The starting design is a 64-residue minibinder set against a universal stress protein from Nitrososphaeraceae.

Target: MTGAEAPSFTKILVPLDGSPVSRKAAKYAIHLARVENAKLVLMHVIEDVKQGGAIGLQAKYGNVRLVEGFKKARTKAAEKWIEEIKSQADKAGVKTASEIVPDDGTSEVGMITSYAKKNDVDLIVMGKRGQSKFRQLLVGSVTNAVLNHAPCPVLVVR

Starting design: EQLFYVKIRELKDAFLFIIIDEKGNVVRKIISKKDPGKKFKVTLSGTEFTLSLGKNGKPVIEIN

Co-folded model of the target and the binder:
Amino acid sequence: MTGAEAPSFTKILVPLDGSPVSRKAAKYAIHLARVENAKLVLMHVIEDVKQGGAIGLQAKYGNVRLVEGFKKARTKAAEKWIEEIKSQADKAGVKTASEIVPDDGTSEVGMITSYAKKNDVDLIVMGKRGQSKFRQLLVGSVTNAVLNHAPCPVLVVR
Amino acid sequence: EQLFYVKIRELKDAFLFIIIDEKGNVVRKIISKKDPGKKFKVTLSGTEFTLSLGKNGKPVIEIN
Repeated sequence: MTGAEAPSFTKILVPLDGSPVSRKAAKYAIHLARVENAKLVLMHVIEDVKQGGAIGLQAKYGNVRLVEGFKKARTKAAEKWIEEIKSQADKAGVKTASEIVPDDGTSEVGMITSYAKKNDVDLIVMGKRGQSKFRQLLVGSVTNAVLNHAPCPVLVVR
Repeated sequence: EQLFYVKIRELKDAFLFIIIDEKGNVVRKIISKKDPGKKFKVTLSGTEFTLSLGKNGKPVIEIN
């Protein structure tokens, strides 16, 4: 039995937002999951539109059709991102699950960290920045908060 | 082009980081004491790893 070590990870969580850096993070996670024979969970949290912006204002005034259309479009886009990455994981022989969850008043950070604790995730892999337009930030706000609240190690890909 | 991956073992007063190449070879072992605020940088074939502890006491690995 040559070179084998006990696996460090059995379940790896990858939060995705469709950005190039999150896709790079997924690539590393697929490779690591293959080597560790770990299960991979791909997760995207849909932002709650209720309390901000033009769409949030439409929700406040009960424009259900516009809000539903916006949510459907974001869900469909996320399904595309996740399916592309799941296909890569499947080709690598990695057992993969996917989750697209609404942010129902729980923050994205709370959804990620709670899922990780509840489901015995032992590594979170994420990009340094997400879709944020605040380029002056060296670490995205979601990534930074996950680093401080995760129940397990975090691997950050730049 | 070459991907490295990291295994982590928790020791009594430290974490052991094991960096492995695509062929399965261990190319680096790093013992890092559980000292919040300390960062260790390792460069392997142009890939920079930064190893640290988060405020939660869990390892943080950055790949650049």

The binder's sixth strand, K58 to I63, pairs with the target's strand at V154 to V156 through backbone hydrogen bonds. Its first strand reaches the target's helix at H31 to E36 and the loop at A6 to F9, while binder K55 and N56 rest against target N148.

All structures and binding effects here come from computation, not measurement. Each step edits the template, the best design so far.

## Step 1: Y5F

Binder Y5 lies against target H31, L32 and V35. What happens when Y5F removes its hydroxyl?

Result: A predicted gain, and Y5F enters the template. F5 keeps only the V35 contact, but binder E1 forms a salt bridge with target K24, and binder Q2 a backbone hydrogen bond to target Y28. The benefit may come from the binder's N-terminus settling differently.

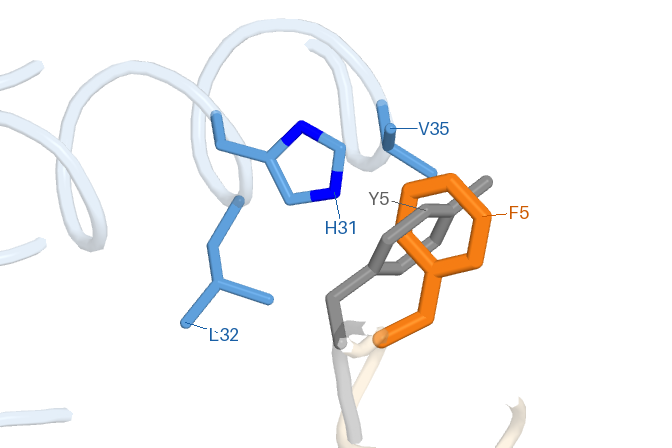
Y5F beside target H31, L32 and V35, with the old side chain gray, the new one orange and target residues blue. The close-ups each come from a single predicted structure, whose polar contacts are dashed; the discussion ignores those that don't recur across predictions.

## Step 2: E62R

Binder E62 forms a salt bridge with target K128 and touches V156. What does reversing its charge with E62R do?

Result: The prediction is about level, so E62 stays. R62 keeps the V156 contact but puts like charges close together, suggesting that the salt bridge contributes little.

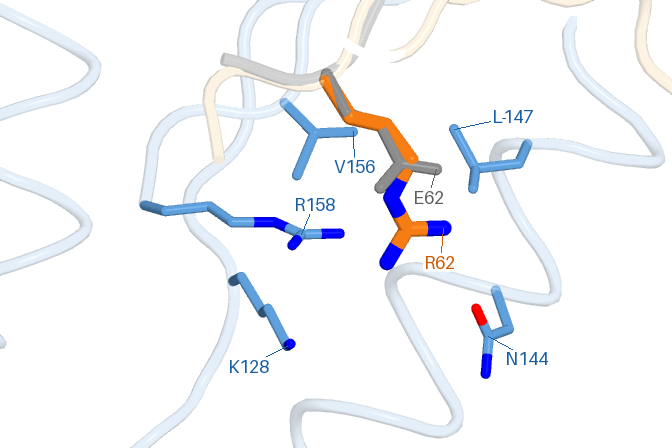
E62R with target K128, V156 and R158.

## Step 3: V6F and I63N

Binder V6 grazes target F9 and L32. Binder I63 packs against target Y28 and L155, with backbone bonds to V156 and R158. How do V6F and I63N fare together?

Result: A large predicted loss, with no reliable pose, and both are dropped. Asparagine may suit the hydrophobic patch poorly, or phenylalanine may crowd its neighbours; this pair cannot tell us which.

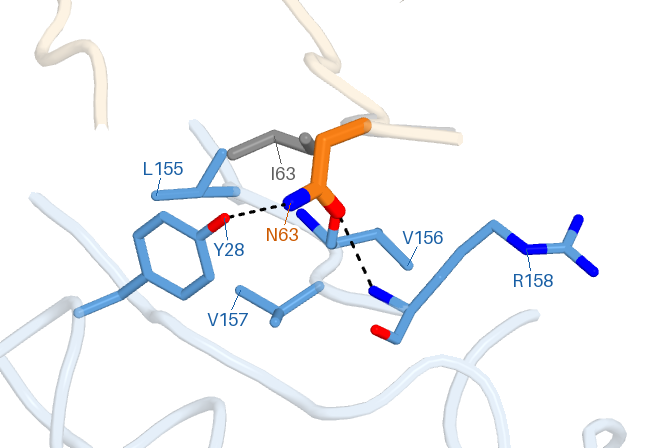
I63N near target Y28, L155 and V156.

## Step 4: I61V and I63V

Binder I61 bonds to the backbone of target V154 and V156 and, like I63, leans on target L155. What if I61V and I63V each remove one carbon?

Result: The predicted loss is large, and the template stands. The variant cannot be placed with confidence. Thinner packing over L155 is a plausible cause, though neither edit is tested alone here.

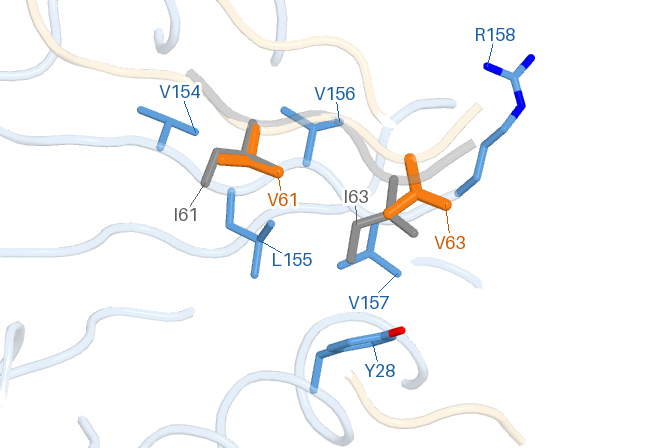
I61V and I63V laid onto the template's pose, near target Y28, V154, L155 and V156.

## Step 5: P59A

Binder P59 rests on target P153 and shares a backbone hydrogen bond with V154. Does P59A make a difference?

Result: No appreciable predicted change, and P59 remains. Alanine keeps both interactions, while contacts shuffle near the binder's N-terminus. The proline ring seems dispensable.

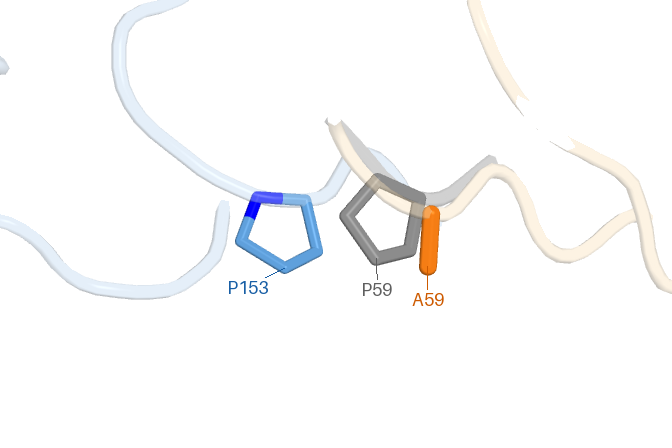
P59A against target P153.

## Step 6: L3S and K7H

Binder L3 sits against target Y28 and H31, and binder K7 forms a salt bridge with target E36. What follows from L3S with K7H?

Result: This pair brings a large predicted loss and no dependable pose, so it is set aside. Serine offers little hydrophobic surface, and histidine is shorter than lysine and mostly uncharged. Either could be responsible.

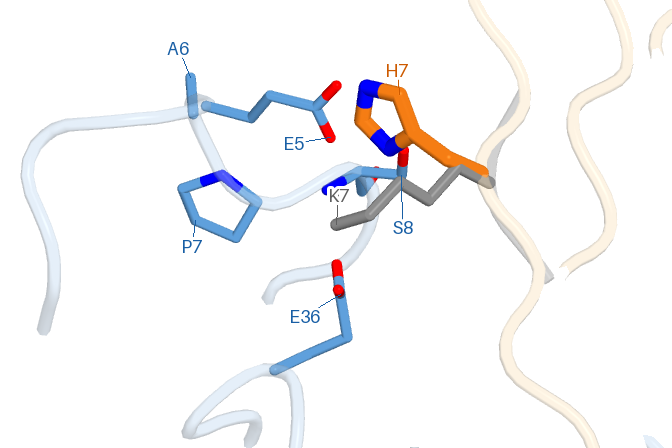
K7H laid onto the template's pose, near target A6, S8 and E36.

## Step 7: F4A and K7T

Binder F4 only brushes target Y28, H31 and L32, while binder K7 pairs with target E36. What do F4A and K7T do?

Result: A large predicted loss leaves the template as it is. The pose is again uncertain. Both variants that replace K7 give up its charge, hinting that the salt bridge matters, but each carries a second edit.

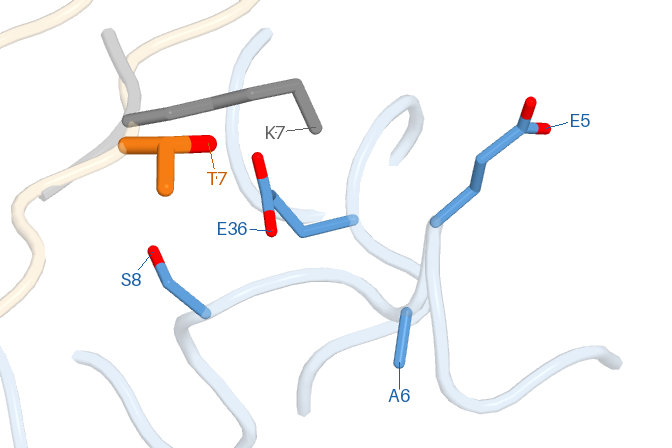
K7T near target A6, S8 and E36.

## Step 8: I63V

Binder I63 lies between target Y28 and L155. What does I63V do alone?

Result: The single edit gives a large predicted loss, without a trustworthy pose, and I63 stays. Valine is also hydrophobic and favors strands, so isoleucine's extra reach is probably what counts. This edit could account for step 4 by itself.

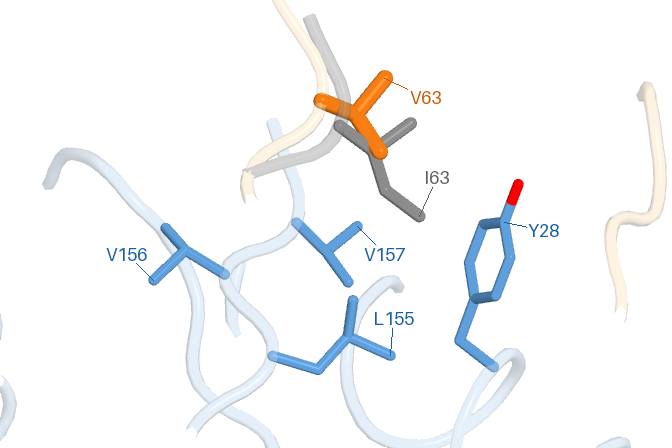
I63V laid onto the template's pose, near target Y28 and L155.

## Step 9: F5N and V6L

Binder F5 contacts target V35, and binder V6 lightly touches target F9 and L32. How does the design respond to F5N with V6L?

Result: The pair yields a predicted gain, and both edits join the template. N5 keeps V35 and hydrogen-bonds to target E36, while the longer L6 reaches target L155. Binder F4 gains a backbone bond to target Y28 as the E1 and Q2 contacts from step 1 disappear. The polar bond and the added packing could each help.

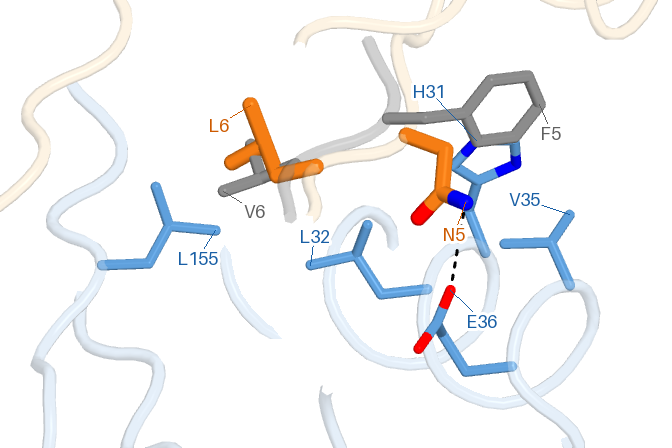
F5N and V6L with target L32, V35, E36 and L155.

## Step 10: K58Q

Binder K58 lies along target P151 and C152. What happens when K58Q removes its charge?

Result: Predicted binding holds about steady, and K58 is kept. Glutamine makes the same contacts, so this uncharged patch probably uses the side chain's carbons more than its tip.

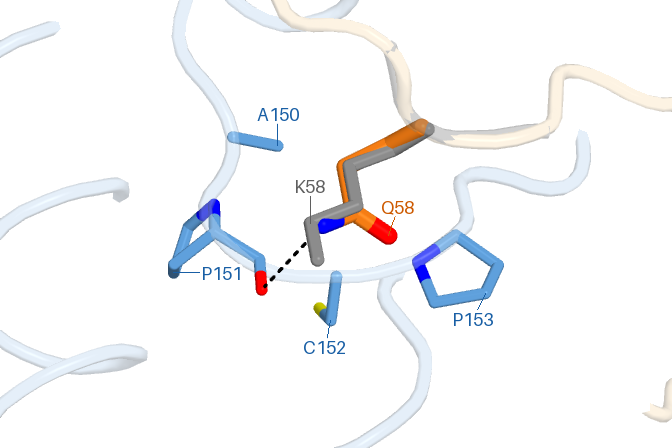
K58Q beside target P151 and C152.

## Step 11: N5K

Binder N5 touches target V35 and hydrogen-bonds to E36. How does the longer, positive side chain of N5K fare?

Result: A large predicted loss, so N5 stays. K5 touches V35 and E36 but forms no salt bridge. Binder L3 and F4 lose their contacts with target Y28, and binder L6 shifts from target L155 to F9. Lysine seems to pull this segment out of position.

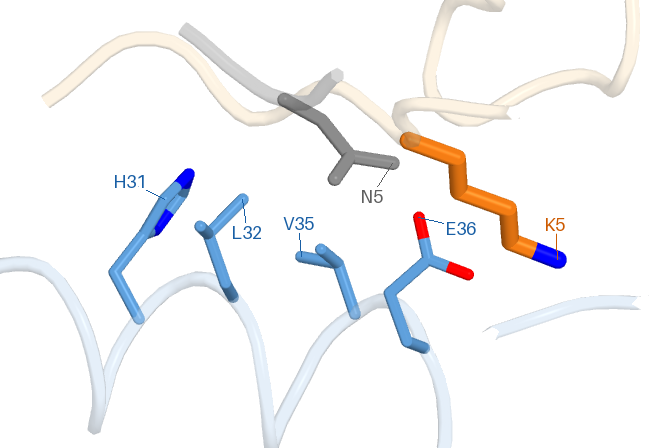
N5K beside target V35 and E36.

## Step 12: P59R

Binder P59 meets target P153 and the backbone of V154. What comes of P59R?

Result: The outcome is a predicted loss, and the edit is discarded. R59 keeps both interactions, but binder N5 loses its bond to target E36 and binder L6 leaves target L155. Since alanine was tolerated, arginine's bulk or charge may be unsettling the fit.

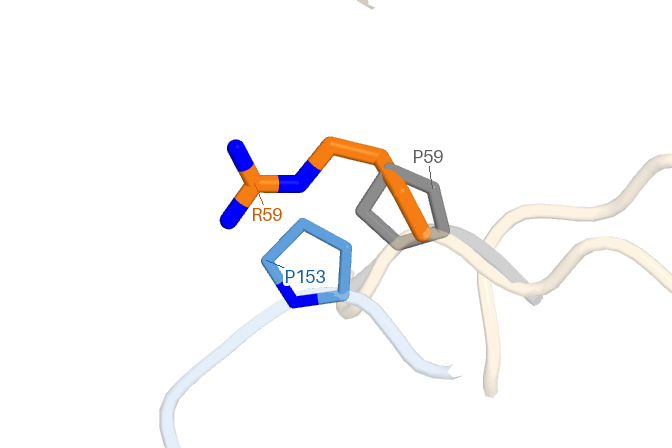
P59R against target P153.

## Step 13: I61V

Binder I61 pairs with target V154 and V156 and rests on L155. What does I61V do alone?

Result: Essentially no predicted change, and I61 remains. Valine preserves all these contacts. On this template, position 61 tolerates the shortening that proved costly at 63 earlier.

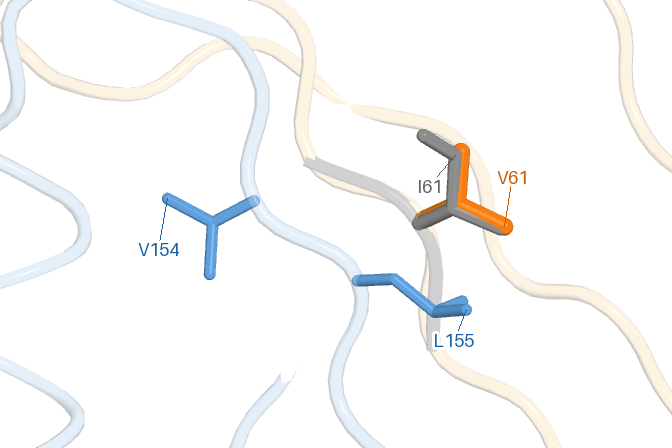
I61V with target V154 and L155.

## Step 14: L3M and G54D

Binder L3 contacts target Y28 and H31, and binder G54 skims target L147 and N148. What is the effect of L3M with G54D?

Result: Together they cause a large predicted loss, and neither is kept. M3 retains its partners and adds target K27. D54 makes little contact, while neighbouring binder K55 and N56 lose hydrogen bonds to target N148 and A150. A disturbed loop is a possible cause, though L3M cannot be excluded.

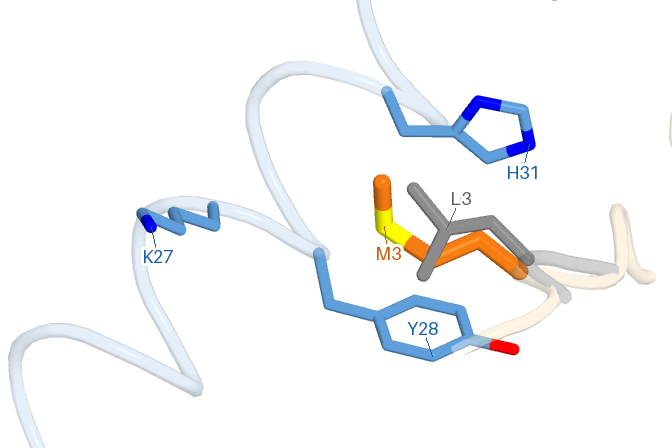
L3M beside target K27, Y28 and H31.

## Step 15: R9K

Binder R9 by now only grazes target A4. Does R9K matter?

Result: The prediction hardly moves, and R9 stays. K9 has no lasting target contact, so this position probably contributes little.

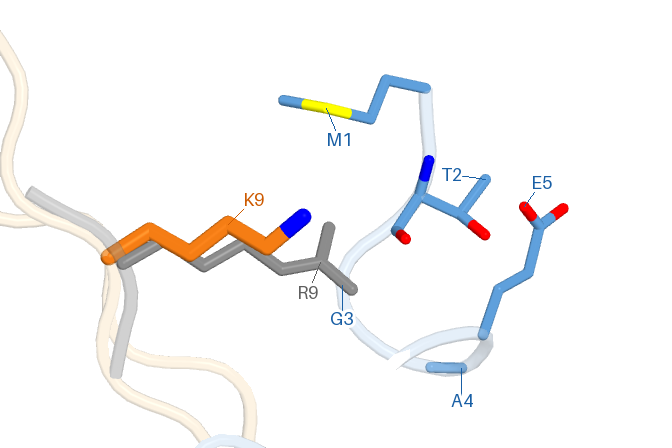
R9K near target residues M1 to E5.

## Step 16: F15Y and G54R

Binder F15 makes no consistent target contact, and binder G54 sits at the edge of target L147 and N148. What do F15Y and G54R bring?

Result: A predicted loss, so the template is unchanged. Y15 stays off the interface. R54 hydrogen-bonds to target N144 and N148 and packs against L147, but binder K55 and N56 lose contacts with N148. As in step 14, replacing glycine may disturb the loop, although the second edit clouds that inference.

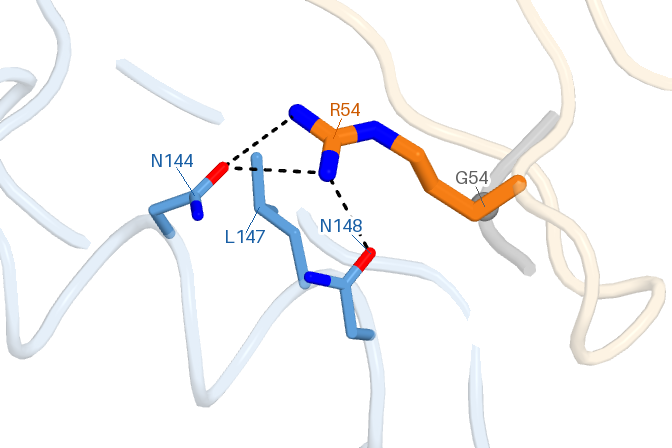
G54R with target N144, L147 and N148.

## Step 17: N56S

Binder N56 rests on target N148 and hydrogen-bonds to the backbone of A150. What does the smaller side chain of N56S do?

Result: Predicted binding is much the same, and N56 is retained. S56 keeps the A150 bond, touches target H149 and makes a backbone bond with N148, while binder K55 loses its own. The changes may simply balance.

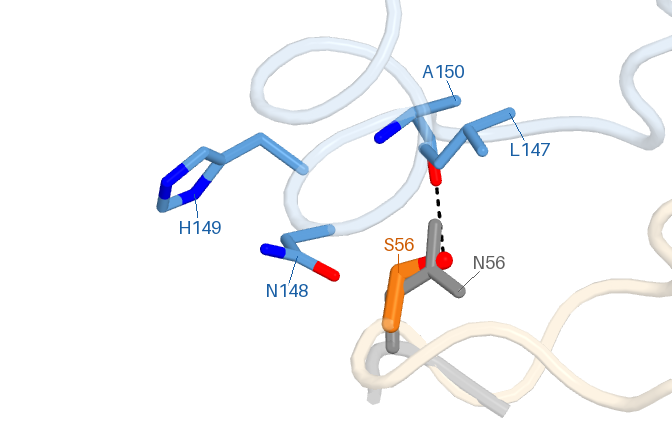
N56S among target N148, H149 and A150.

## Step 18: N56W

Binder N56 has the same partners, target N148 and A150. What does the large aromatic side chain of N56W do?

Result: A predicted gain brings N56W into the template. W56 hydrogen-bonds to the backbone of target N148, and binder L6 adds contact with target L32. Binder N5, K55 and I63 each lose a hydrogen bond, however, so the contacts do not readily explain the gain.

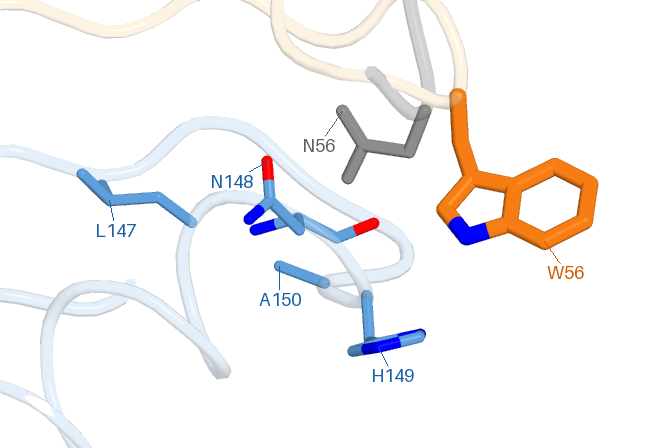
N56W among target L147, N148, H149 and A150.

## The best design

The step 18 design is the best overall. It differs from the start by Y5N, V6L and N56W, shows a large predicted gain over it, and has a confidently modelled interface.

Final design: EQLFNLKIRELKDAFLFIIIDEKGNVVRKIISKKDPGKKFKVTLSGTEFTLSLGKWGKPVIEIN

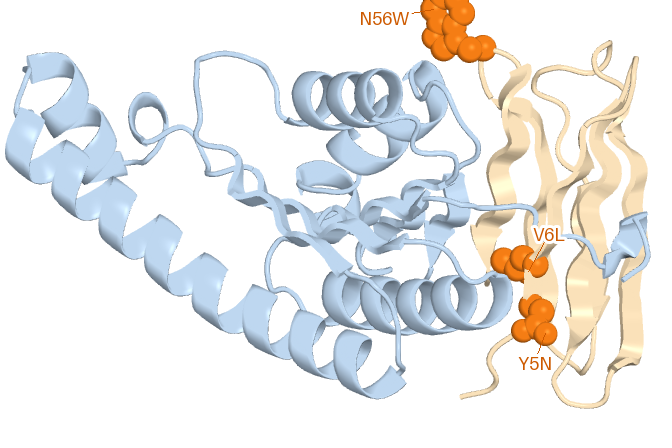
The final complex, target pale blue and binder pale orange, with the side chains that differ from the start as orange spheres.

## What this target wants

The predictions favor a binder strand, positions 59 to 63, paired with target V154 to V156 and flanked by hydrophobic packing. The clearest requirement is isoleucine at binder 63, against target Y28 and L155, where even valine is costly. Binder 61 accepts isoleucine or valine, and 59 accepts proline or alanine but disfavors arginine. Charge at binder 58 and 62 seems to matter little.

Along the target's helix, the predictions favor asparagine at binder 5, beside target H31 and V35, together with leucine at 6, reaching target L32 and L155. Lysine at 5 is one to avoid. Keeping binder L3, F4 and the K7 salt bridge to target E36 looks prudent, though these were edited only in pairs.

Near target N148, the predictions favor tryptophan at binder 56 and, more tentatively, glycine at 54. New contacts alone are a poor guide, since several variants that add them also displace their neighbours and end in a predicted loss.